Target, a divalent cation tolerance protein from Cohaesibacter: MDNKFDAECLFVYGTCPDAEVGKAIARALLDARLVACVNLLPGMISLFRWDGKVEEAAEVAFIAKTSKSRMPAVKALFEKHHPYEEPALIALPVADGLPGFLSWVISETADPSPDAG

Starting antibody Fv: VH: DVQLQESGPSLVKPSQTLSLTCSVTGDLKGINYLSWIRKFPGNRLEYMGFVKYSGKTFYNPSLKSRISITRDTSKNQYYLDLNSVTTEDTATYYCANDLGDYWGQGTLVTVSA VL: DIVLTQSPATLSVTPGNSVSLSCRASQSVDGLLHWYQQKSHESPRLLIKYATNLESGIPSRFSGSGSGTDFTLSINSVETEDFGMYFCQQLYSTSETFGGGTKLEIK

Folding the sequences together gives this model.
């Protein structure tokens, strides 16, 4: 009954200024085997307080699926490749999911080694 | 493809400022930051720092207040300034893209009286 | 700073034999480690990105393995064009660092 993989999986949410930035970051994370997949959702309108004012921007939502053990490296690479000074990136624990999908996420984000590659 | 090329003086006197330019041509998509790296005599590489497209920088702490990395987006050029140089700053200087798959040809800068 | 220690400093090999070059990090860099080749009077050439990914255009006799703190670059059946310097680079920290290099030379 319990899905042994959901305790290790993370749903990662972030934002990007546009799809080109989002694709570049997604490619870096995928190449490093730090995420199993990335979804980029255009058409997002961001509203936020900055320097005492409410600002509005068109942005792209960035969604990735990964494992808990990879998250420190995900944060490092995302921040480094992100153009913002304070980019948004948060991780949500996965409460449940299709066992085959969750096991695939863990498999794709296993430590880079000859046996995992 | 992306092409990077360093330019600037090959000889700089001690206590002066070393100034180099990295010119970038070709497909600029996906370059989120540009790095400066130098290679000393004896084949030791030192990462000097980067500048993001936004203008945000990181500098190697060993270079602290001596280094400045800037860019001009209208010219697709990136600049390195290293103040108060000594003979210990003699090196081949490179610029490289964020992925590390494109490097300039390198420019040897000698610091000598 | 994250220190990368490469060993051996020099490796003498007869062409046709296989070799392994070591890069050890002072703390975990996960898989955020690149390998470069640099020949005399040339710029560094990216061989392996993110510990294991062979860069496009690099011969398949090159391979990378490892994660965390211990990394290996392997060259199967070394060719004369492979002689030169090899460096590892970590990109985990904003304060990126390079290893001291391994010189691969003809025995």

Binder residues carry the prefix H: (heavy) or L: (light), target residues have none, and numbering is sequential along each chain. All structures and outcomes here were computed, and none was measured.

The site spanned several helices and neighboring loops. The starting heavy chain covered Glu79 through Glu85, with aromatic side chains against Lys80 and His81. The light chain lay across Ala32, Ala73 and Leu77 and formed salt bridges with Asp31, Arg70 and Lys80.

The first mutant, L:T94I, left predicted affinity essentially unchanged. Threonine and isoleucine both only grazed Lys80, so the extra hydrophobic bulk apparently found little to bury. The starting design remained the running best.

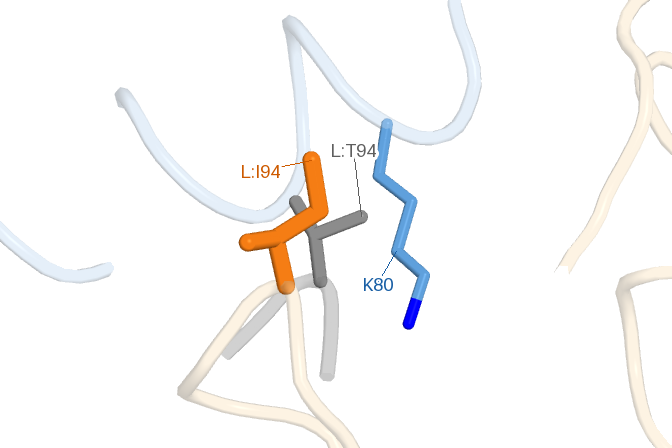
L:T94I near Lys80, with the old side chain gray, the new one orange and target residues blue. Throughout, dashed lines are the polar contacts of just the one model drawn; a bond that most other predictions lack is treated as absent in the text.

Combining H:S54D, H:L99Y, L:Y50E and L:T52S gave a far poorer predicted binder, with no reliable placement on the target. H:Ser54 had hydrogen-bonded to the Pro83 backbone, H:Leu99 had brushed His81, and L:Thr52 had rested on Pro112. L:Tyr50 had covered Asp31, Ala32 and Leu77, where a glutamate would bring negative charge to an acidic and nonpolar patch. That was a plausible cause, though it was not isolated.

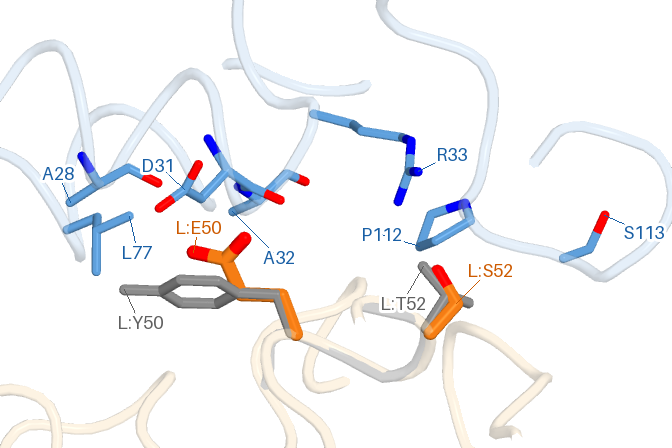
L:Y50E and L:T52S laid onto the earlier design's pose, near Asp31, Ala32, Leu77 and Pro112.

H:F50E, H:K52R, L:L32Q and L:K49G together were predicted to weaken binding severely, and the complex could not be modelled with confidence. The original residues had supplied a ring against Lys80, hydrogen bonds to the Glu79 and His82 backbone, nonpolar contact with Ala73 and Leu77, and a salt bridge to Asp31, respectively. Both chains' footholds were disturbed at once, so no single replacement could be blamed.

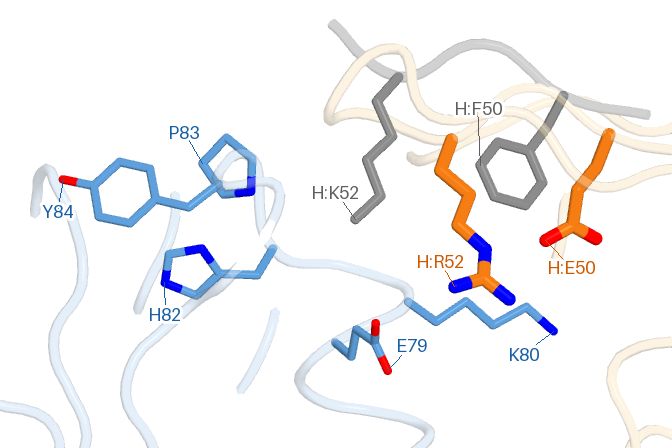
H:K52R and H:F50E beside Glu79, Lys80, His82, Pro83 and Tyr84.

For L:Y50N with L:Y92Q, the predicted effect was strongly negative, again without a dependable binding geometry. One tyrosine had lain over Asp31, Ala32 and Leu77, the other against Ala73. Smaller, polar amides probably could not cover these largely nonpolar helix faces as the rings had.

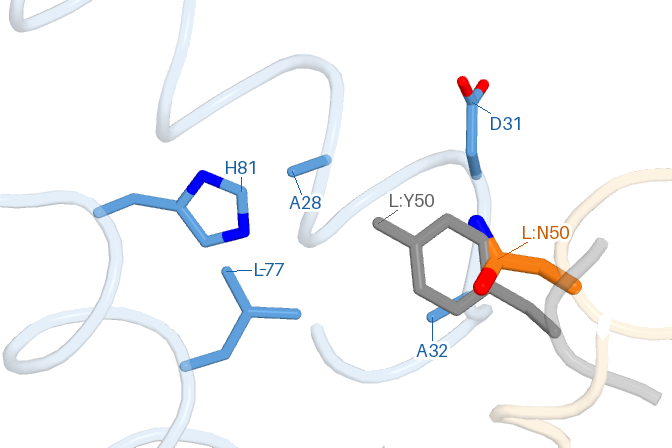
L:Y50N with Ala28, Asp31, Ala32, Leu77 and His81.

The single replacement L:G31R was predicted to strengthen binding. The glycine in CDR-L1 had made no lasting contact, whereas arginine reached Asp111 for a salt bridge and hydrogen-bonded to the backbone of Arg33 and Ala110. These gains appeared to outweigh the nearby positive charges of Arg33 and Arg70. Elsewhere, the L:Leu91 backbone gained a bond to Lys80, while L:Ser67 lost contact with Pro112. This mutant became the running best.

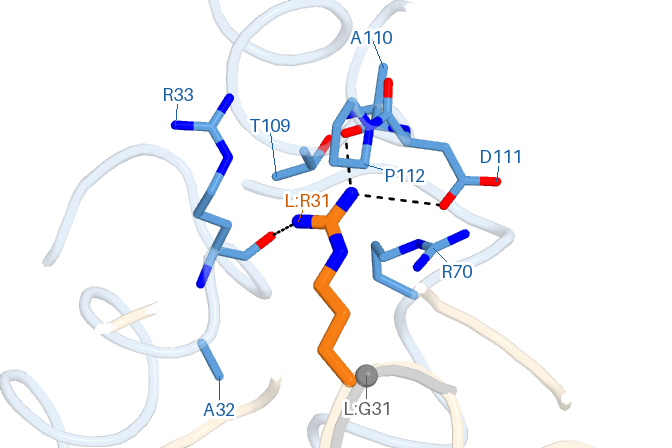
L:G31R among Arg33, Arg70, Thr109, Ala110 and Asp111.

Predicted affinity was much lower with H:S54E and L:D30K, and no trustworthy pose emerged. L:Asp30 had paired with Arg70 and touched Ala73, so lysine would turn an attraction into a repulsion, right beside L:Arg31. The glutamate also replaced the serine bonded to the Pro83 backbone, and either change could have contributed.

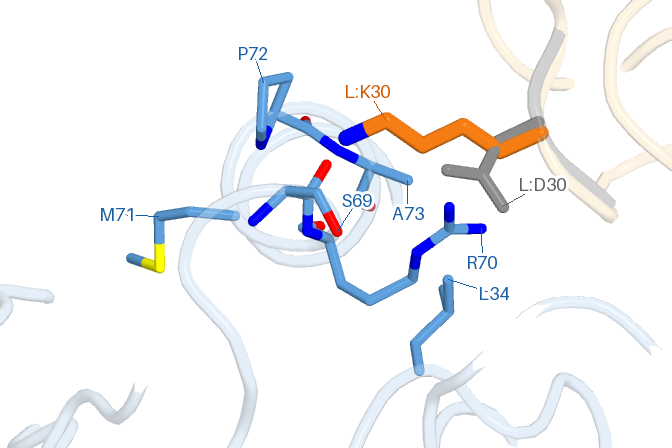
L:D30K laid onto the earlier design's pose, near Leu34, Arg70 and Ala73.

L:D30S alone made a poorer predicted binder. Serine gave up the Arg70 salt bridge and only skimmed Leu34 and Ala73. Next door, L:Arg31 exchanged its backbone bonds with Arg33 and Ala110 for one with Ala32. The aspartate thus seemed both to bind Arg70 and to help position the arginine in a positively charged neighborhood.

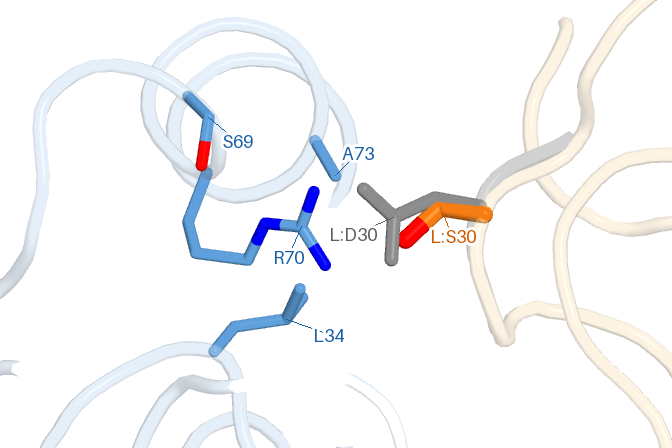
L:D30S with Leu34, Ser69, Arg70 and Ala73.

The pair H:Y33N and L:L32Y was predicted to destabilize the complex. At H:33, a ring against Lys80 gave way to a hydrogen bond with that residue's backbone. At L:32, leucine had touched Leu77, while the larger tyrosine met Ala32 and Leu34 and bonded to Arg70. The binder shifted, bringing CDR-H2 onto Tyr84 but separating L:Asp30 from Ala73 and breaking the L:Arg31 bond to Arg33. The new polar contacts apparently did not repay the disturbed fit.

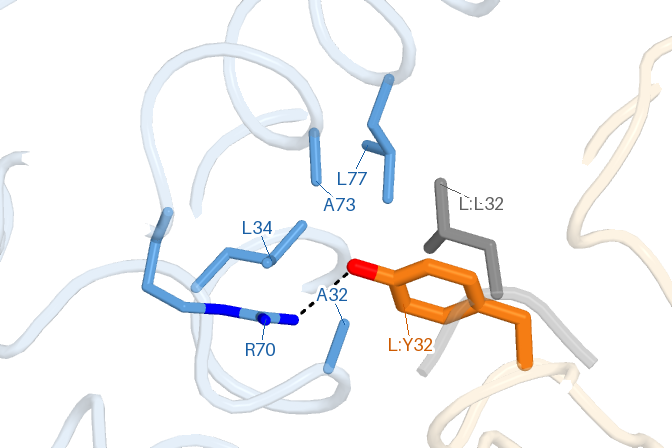
L:L32Y with Ala32, Leu34, Arg70, Ala73 and Leu77.

A mutant carrying H:N32E, H:Y33K, L:D30L and L:L91F was a much poorer predicted binder. H:Glu32 lost the asparagine's contact with His81, H:Lys33 put a positive charge beside Lys80 where a ring had been, and L:Leu30 touched Arg70 without pairing with its charge. L:Phe91 lay against Leu77 and Lys80 in place of the earlier backbone bond. New salt bridges from H:Lys56 to Glu79 and from H:Asp98 to Lys80 did not rescue the combination.

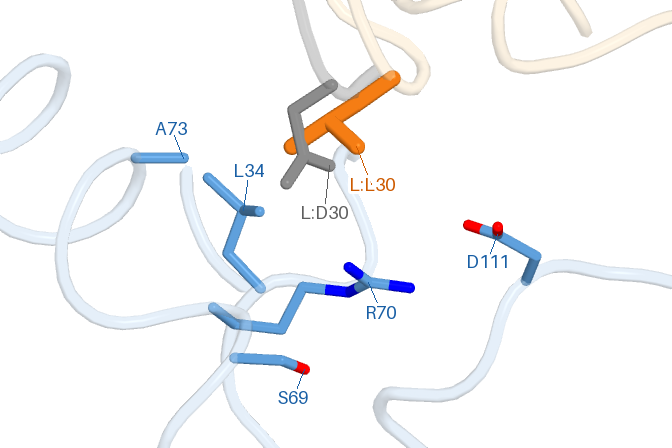
L:D30L with Leu34, Arg70, Ala73 and Asp111.

With H:S54D and L:Y50P, predicted affinity was sharply lower. The aspartate lost the serine's bond to Pro83 and sat loosely near Tyr84 and the like-charged Glu85. Proline kept contact with Asp31 and Ala32 but did not reach Leu77, and the L:Lys49 salt bridge to Asp31 disappeared. Both positions had appeared in earlier unfavorable combinations, but their separate costs remained unknown.

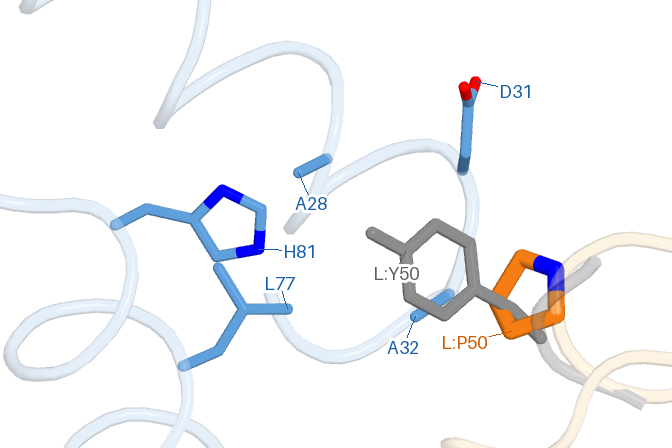
L:Y50P with Ala28, Asp31, Ala32, Leu77 and His81.

H:L99F together with L:T94K was predicted to stabilize the complex. Both positions had been only marginally in contact. Phenylalanine in CDR-H3 now sat against His81, and lysine in CDR-L3 formed a salt bridge with Glu79, which the earlier isoleucine could not have offered. H:Tyr33 gained a hydrogen bond to Lys80, although H:Ser54 lost its bond to Pro83. Either replacement could have driven the gain, and both entered the running best.

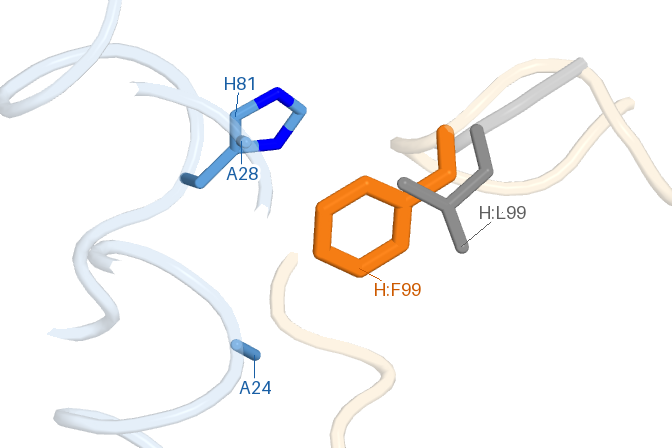
H:L99F with Ala24, Ala28 and His81.

The predicted effect of H:K56I, H:D98S, L:L91V and L:Y92F was positive. H:Lys56 had formed salt bridges with Glu79 and Glu86, which isoleucine traded for close contact with Tyr84 and Glu85. H:Ser98, like the aspartate, remained peripheral to His81. L:Val91 bonded to Lys80 through its backbone where leucine had leaned against it, and L:Phe92 extended the ring's coverage of Pro72 and Ala73 to Ala76.

CDR-H1 also rearranged: H:Asn32 left His81 and Pro83, and the unchanged H:Ile31 settled against Val21, Ala24 and Ile25. This added nonpolar burial may explain the gain, though no replacement could be credited individually. All four were carried into the running best.

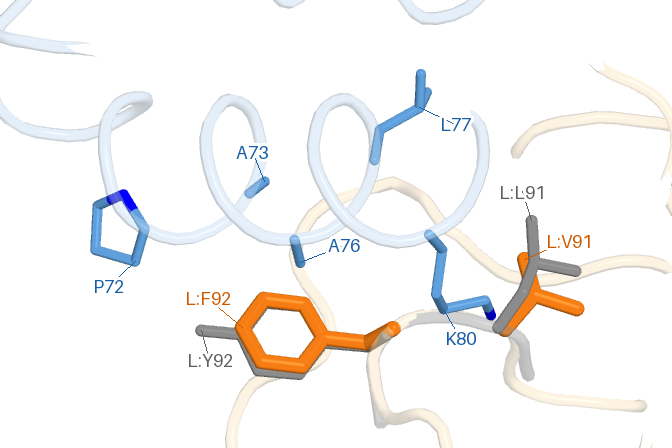
L:Y92F and L:L91V along Pro72, Ala73, Ala76, Leu77 and Lys80.

H:Y33T was predicted to weaken binding. Tyrosine had hydrogen-bonded to Lys80 and lain against both it and His81. Threonine still touched Lys80 and bonded to its backbone, but lost His81, while H:Ile31 withdrew from Ala24 and Ile25. New polar contacts appeared elsewhere, including H:Ser98 to His81, yet the ring seemed more valuable, perhaps because it also supported the loop.

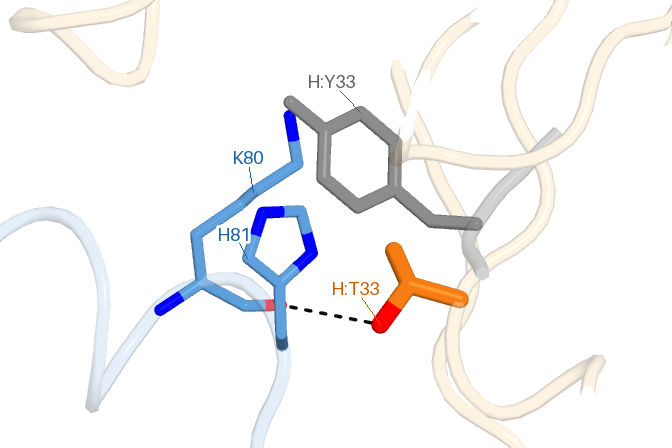
H:Y33T beside Lys80 and His81.

Predicted affinity was lower for H:K52Y. Lysine had bonded to the backbone of Glu79, Lys80 and His82. Tyrosine kept the bonds to Lys80 and His82 and spread along Lys80 through Pro83, but neighboring contacts suffered: H:Ile31 to His81, H:Ser54 to Pro83 and H:Ile56 to Tyr84. A slender, charged donor probably suited these backbone carbonyls better than a bulky ring.

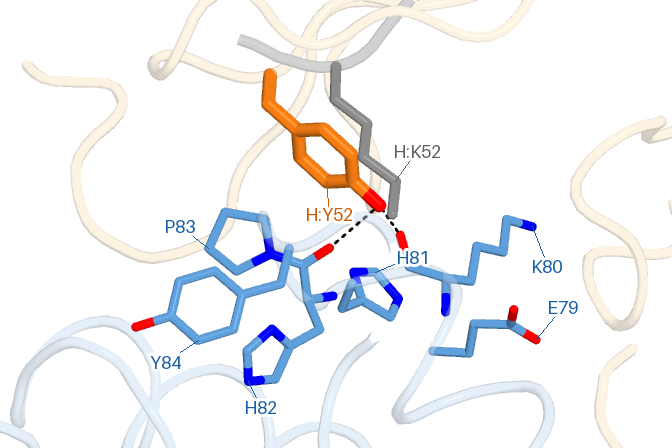
H:K52Y along the stretch from Glu79 to Tyr84.

L:N53H made no appreciable difference to predicted binding. Histidine rested against Asp31 instead of hydrogen-bonding to its backbone, while L:Lys49 regained its salt bridge and L:Tyr50 reached Ala28. The exchanges seemed to cancel, and the running best kept asparagine.

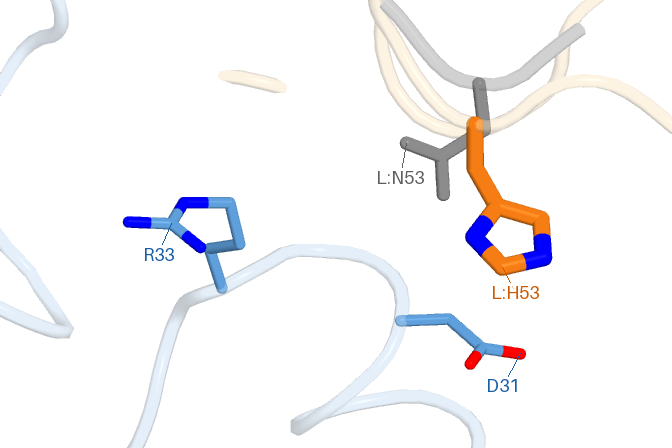
L:N53H near Asp31 and Arg33.

Introducing L:D30E and L:R31N produced a poorer predicted binder. Glutamate kept the aspartate's charge and its contact with Ala73, but not the Arg70 salt bridge. Asparagine bonded only to the Ala32 backbone, giving up the arginine's links to Arg33, Thr109, Ala110 and Asp111. H:Ile31 also left its nonpolar patch as H:Asn32 returned to His81. Reach, as well as charge, appeared to matter in CDR-L1.

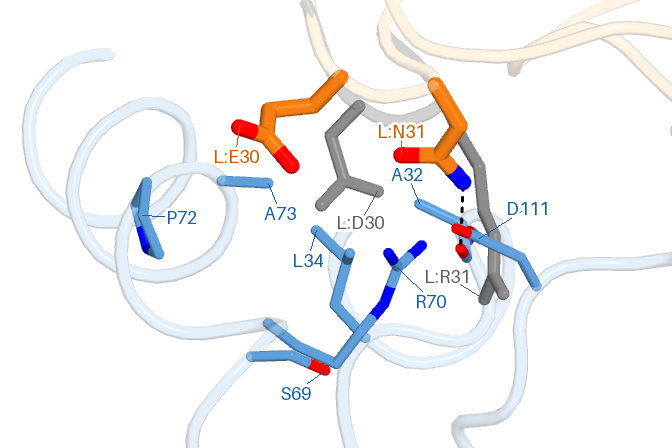
L:R31N and L:D30E with Ala32, Arg70, Ala73 and Asp111.

H:F99Y with L:L32E was predicted to destabilize the complex greatly. Tyrosine retained the phenylalanine's contact with His81 and added a bond to the Ala24 backbone, but H:Ile31 lost Val21, Ala24 and Ile25. Glutamate gave up the leucine's hold on Ala73 and hovered near Leu34 and Leu77. Crowding at Ala24 and a charge facing a nonpolar surface were both plausible causes.

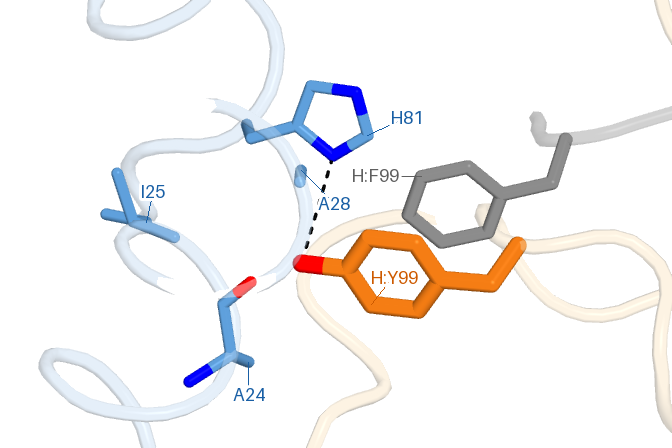
H:F99Y with Ala24, Ile25, Ala28 and His81.

The best design overall carried H:K56I, H:D98S, H:L99F, L:G31R, L:L91V, L:Y92F and L:T94K. It was a far better predicted binder than the start, with a confidently modelled interface.

Final sequences: VH: DVQLQESGPSLVKPSQTLSLTCSVTGDLKGINYLSWIRKFPGNRLEYMGFVKYSGITFYNPSLKSRISITRDTSKNQYYLDLNSVTTEDTATYYCANSFGDYWGQGTLVTVSA VL: DIVLTQSPATLSVTPGNSVSLSCRASQSVDRLLHWYQQKSHESPRLLIKYATNLESGIPSRFSGSGSGTDFTLSINSVETEDFGMYFCQQVFSKSETFGGGTKLEIK

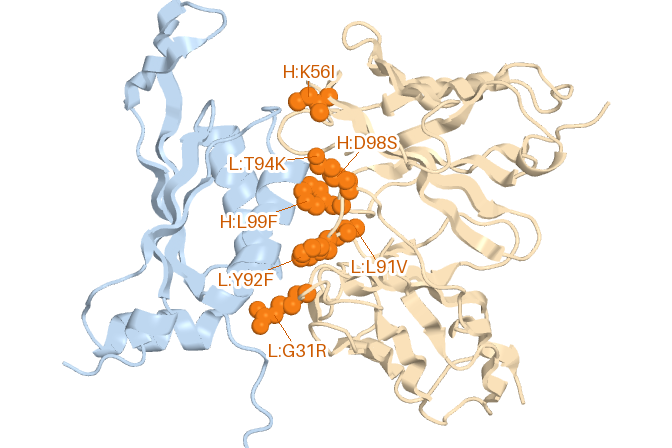
The whole final complex, with the target pale blue, the binder pale orange and side chains that differ from the start as orange spheres.

On this target, the predictions favored a nonpolar and aromatic center with well-placed charges around it. Single replacements gave the clearest support for arginine at L:31 reaching Asp111 and nearby backbone, aspartate at L:30 facing Arg70, tyrosine at H:33 against Lys80 and His81, and lysine at H:52 bonding to the backbone from Glu79 to His82. Combined replacements suggested keeping tyrosine at L:50 over Ala32 and Leu77, leucine at L:32 and phenylalanine at L:92 around Ala73, phenylalanine at H:99 against His81, and lysine at L:94 opposite Glu79. H:Ile31 against Val21, Ala24 and Ile25 also looked worth preserving, since several poorer mutants loosened that contact.

The predictions disfavored shrinking H:Tyr33, putting a ring at H:52 or removing the charge at L:30. With less certainty, they also argued against acids at H:54, positive charges at L:30 or H:33, and polar or charged substitutes for L:Leu32 and L:Tyr50. An added hydrogen bond was generally not enough when the established contacts around it were lost.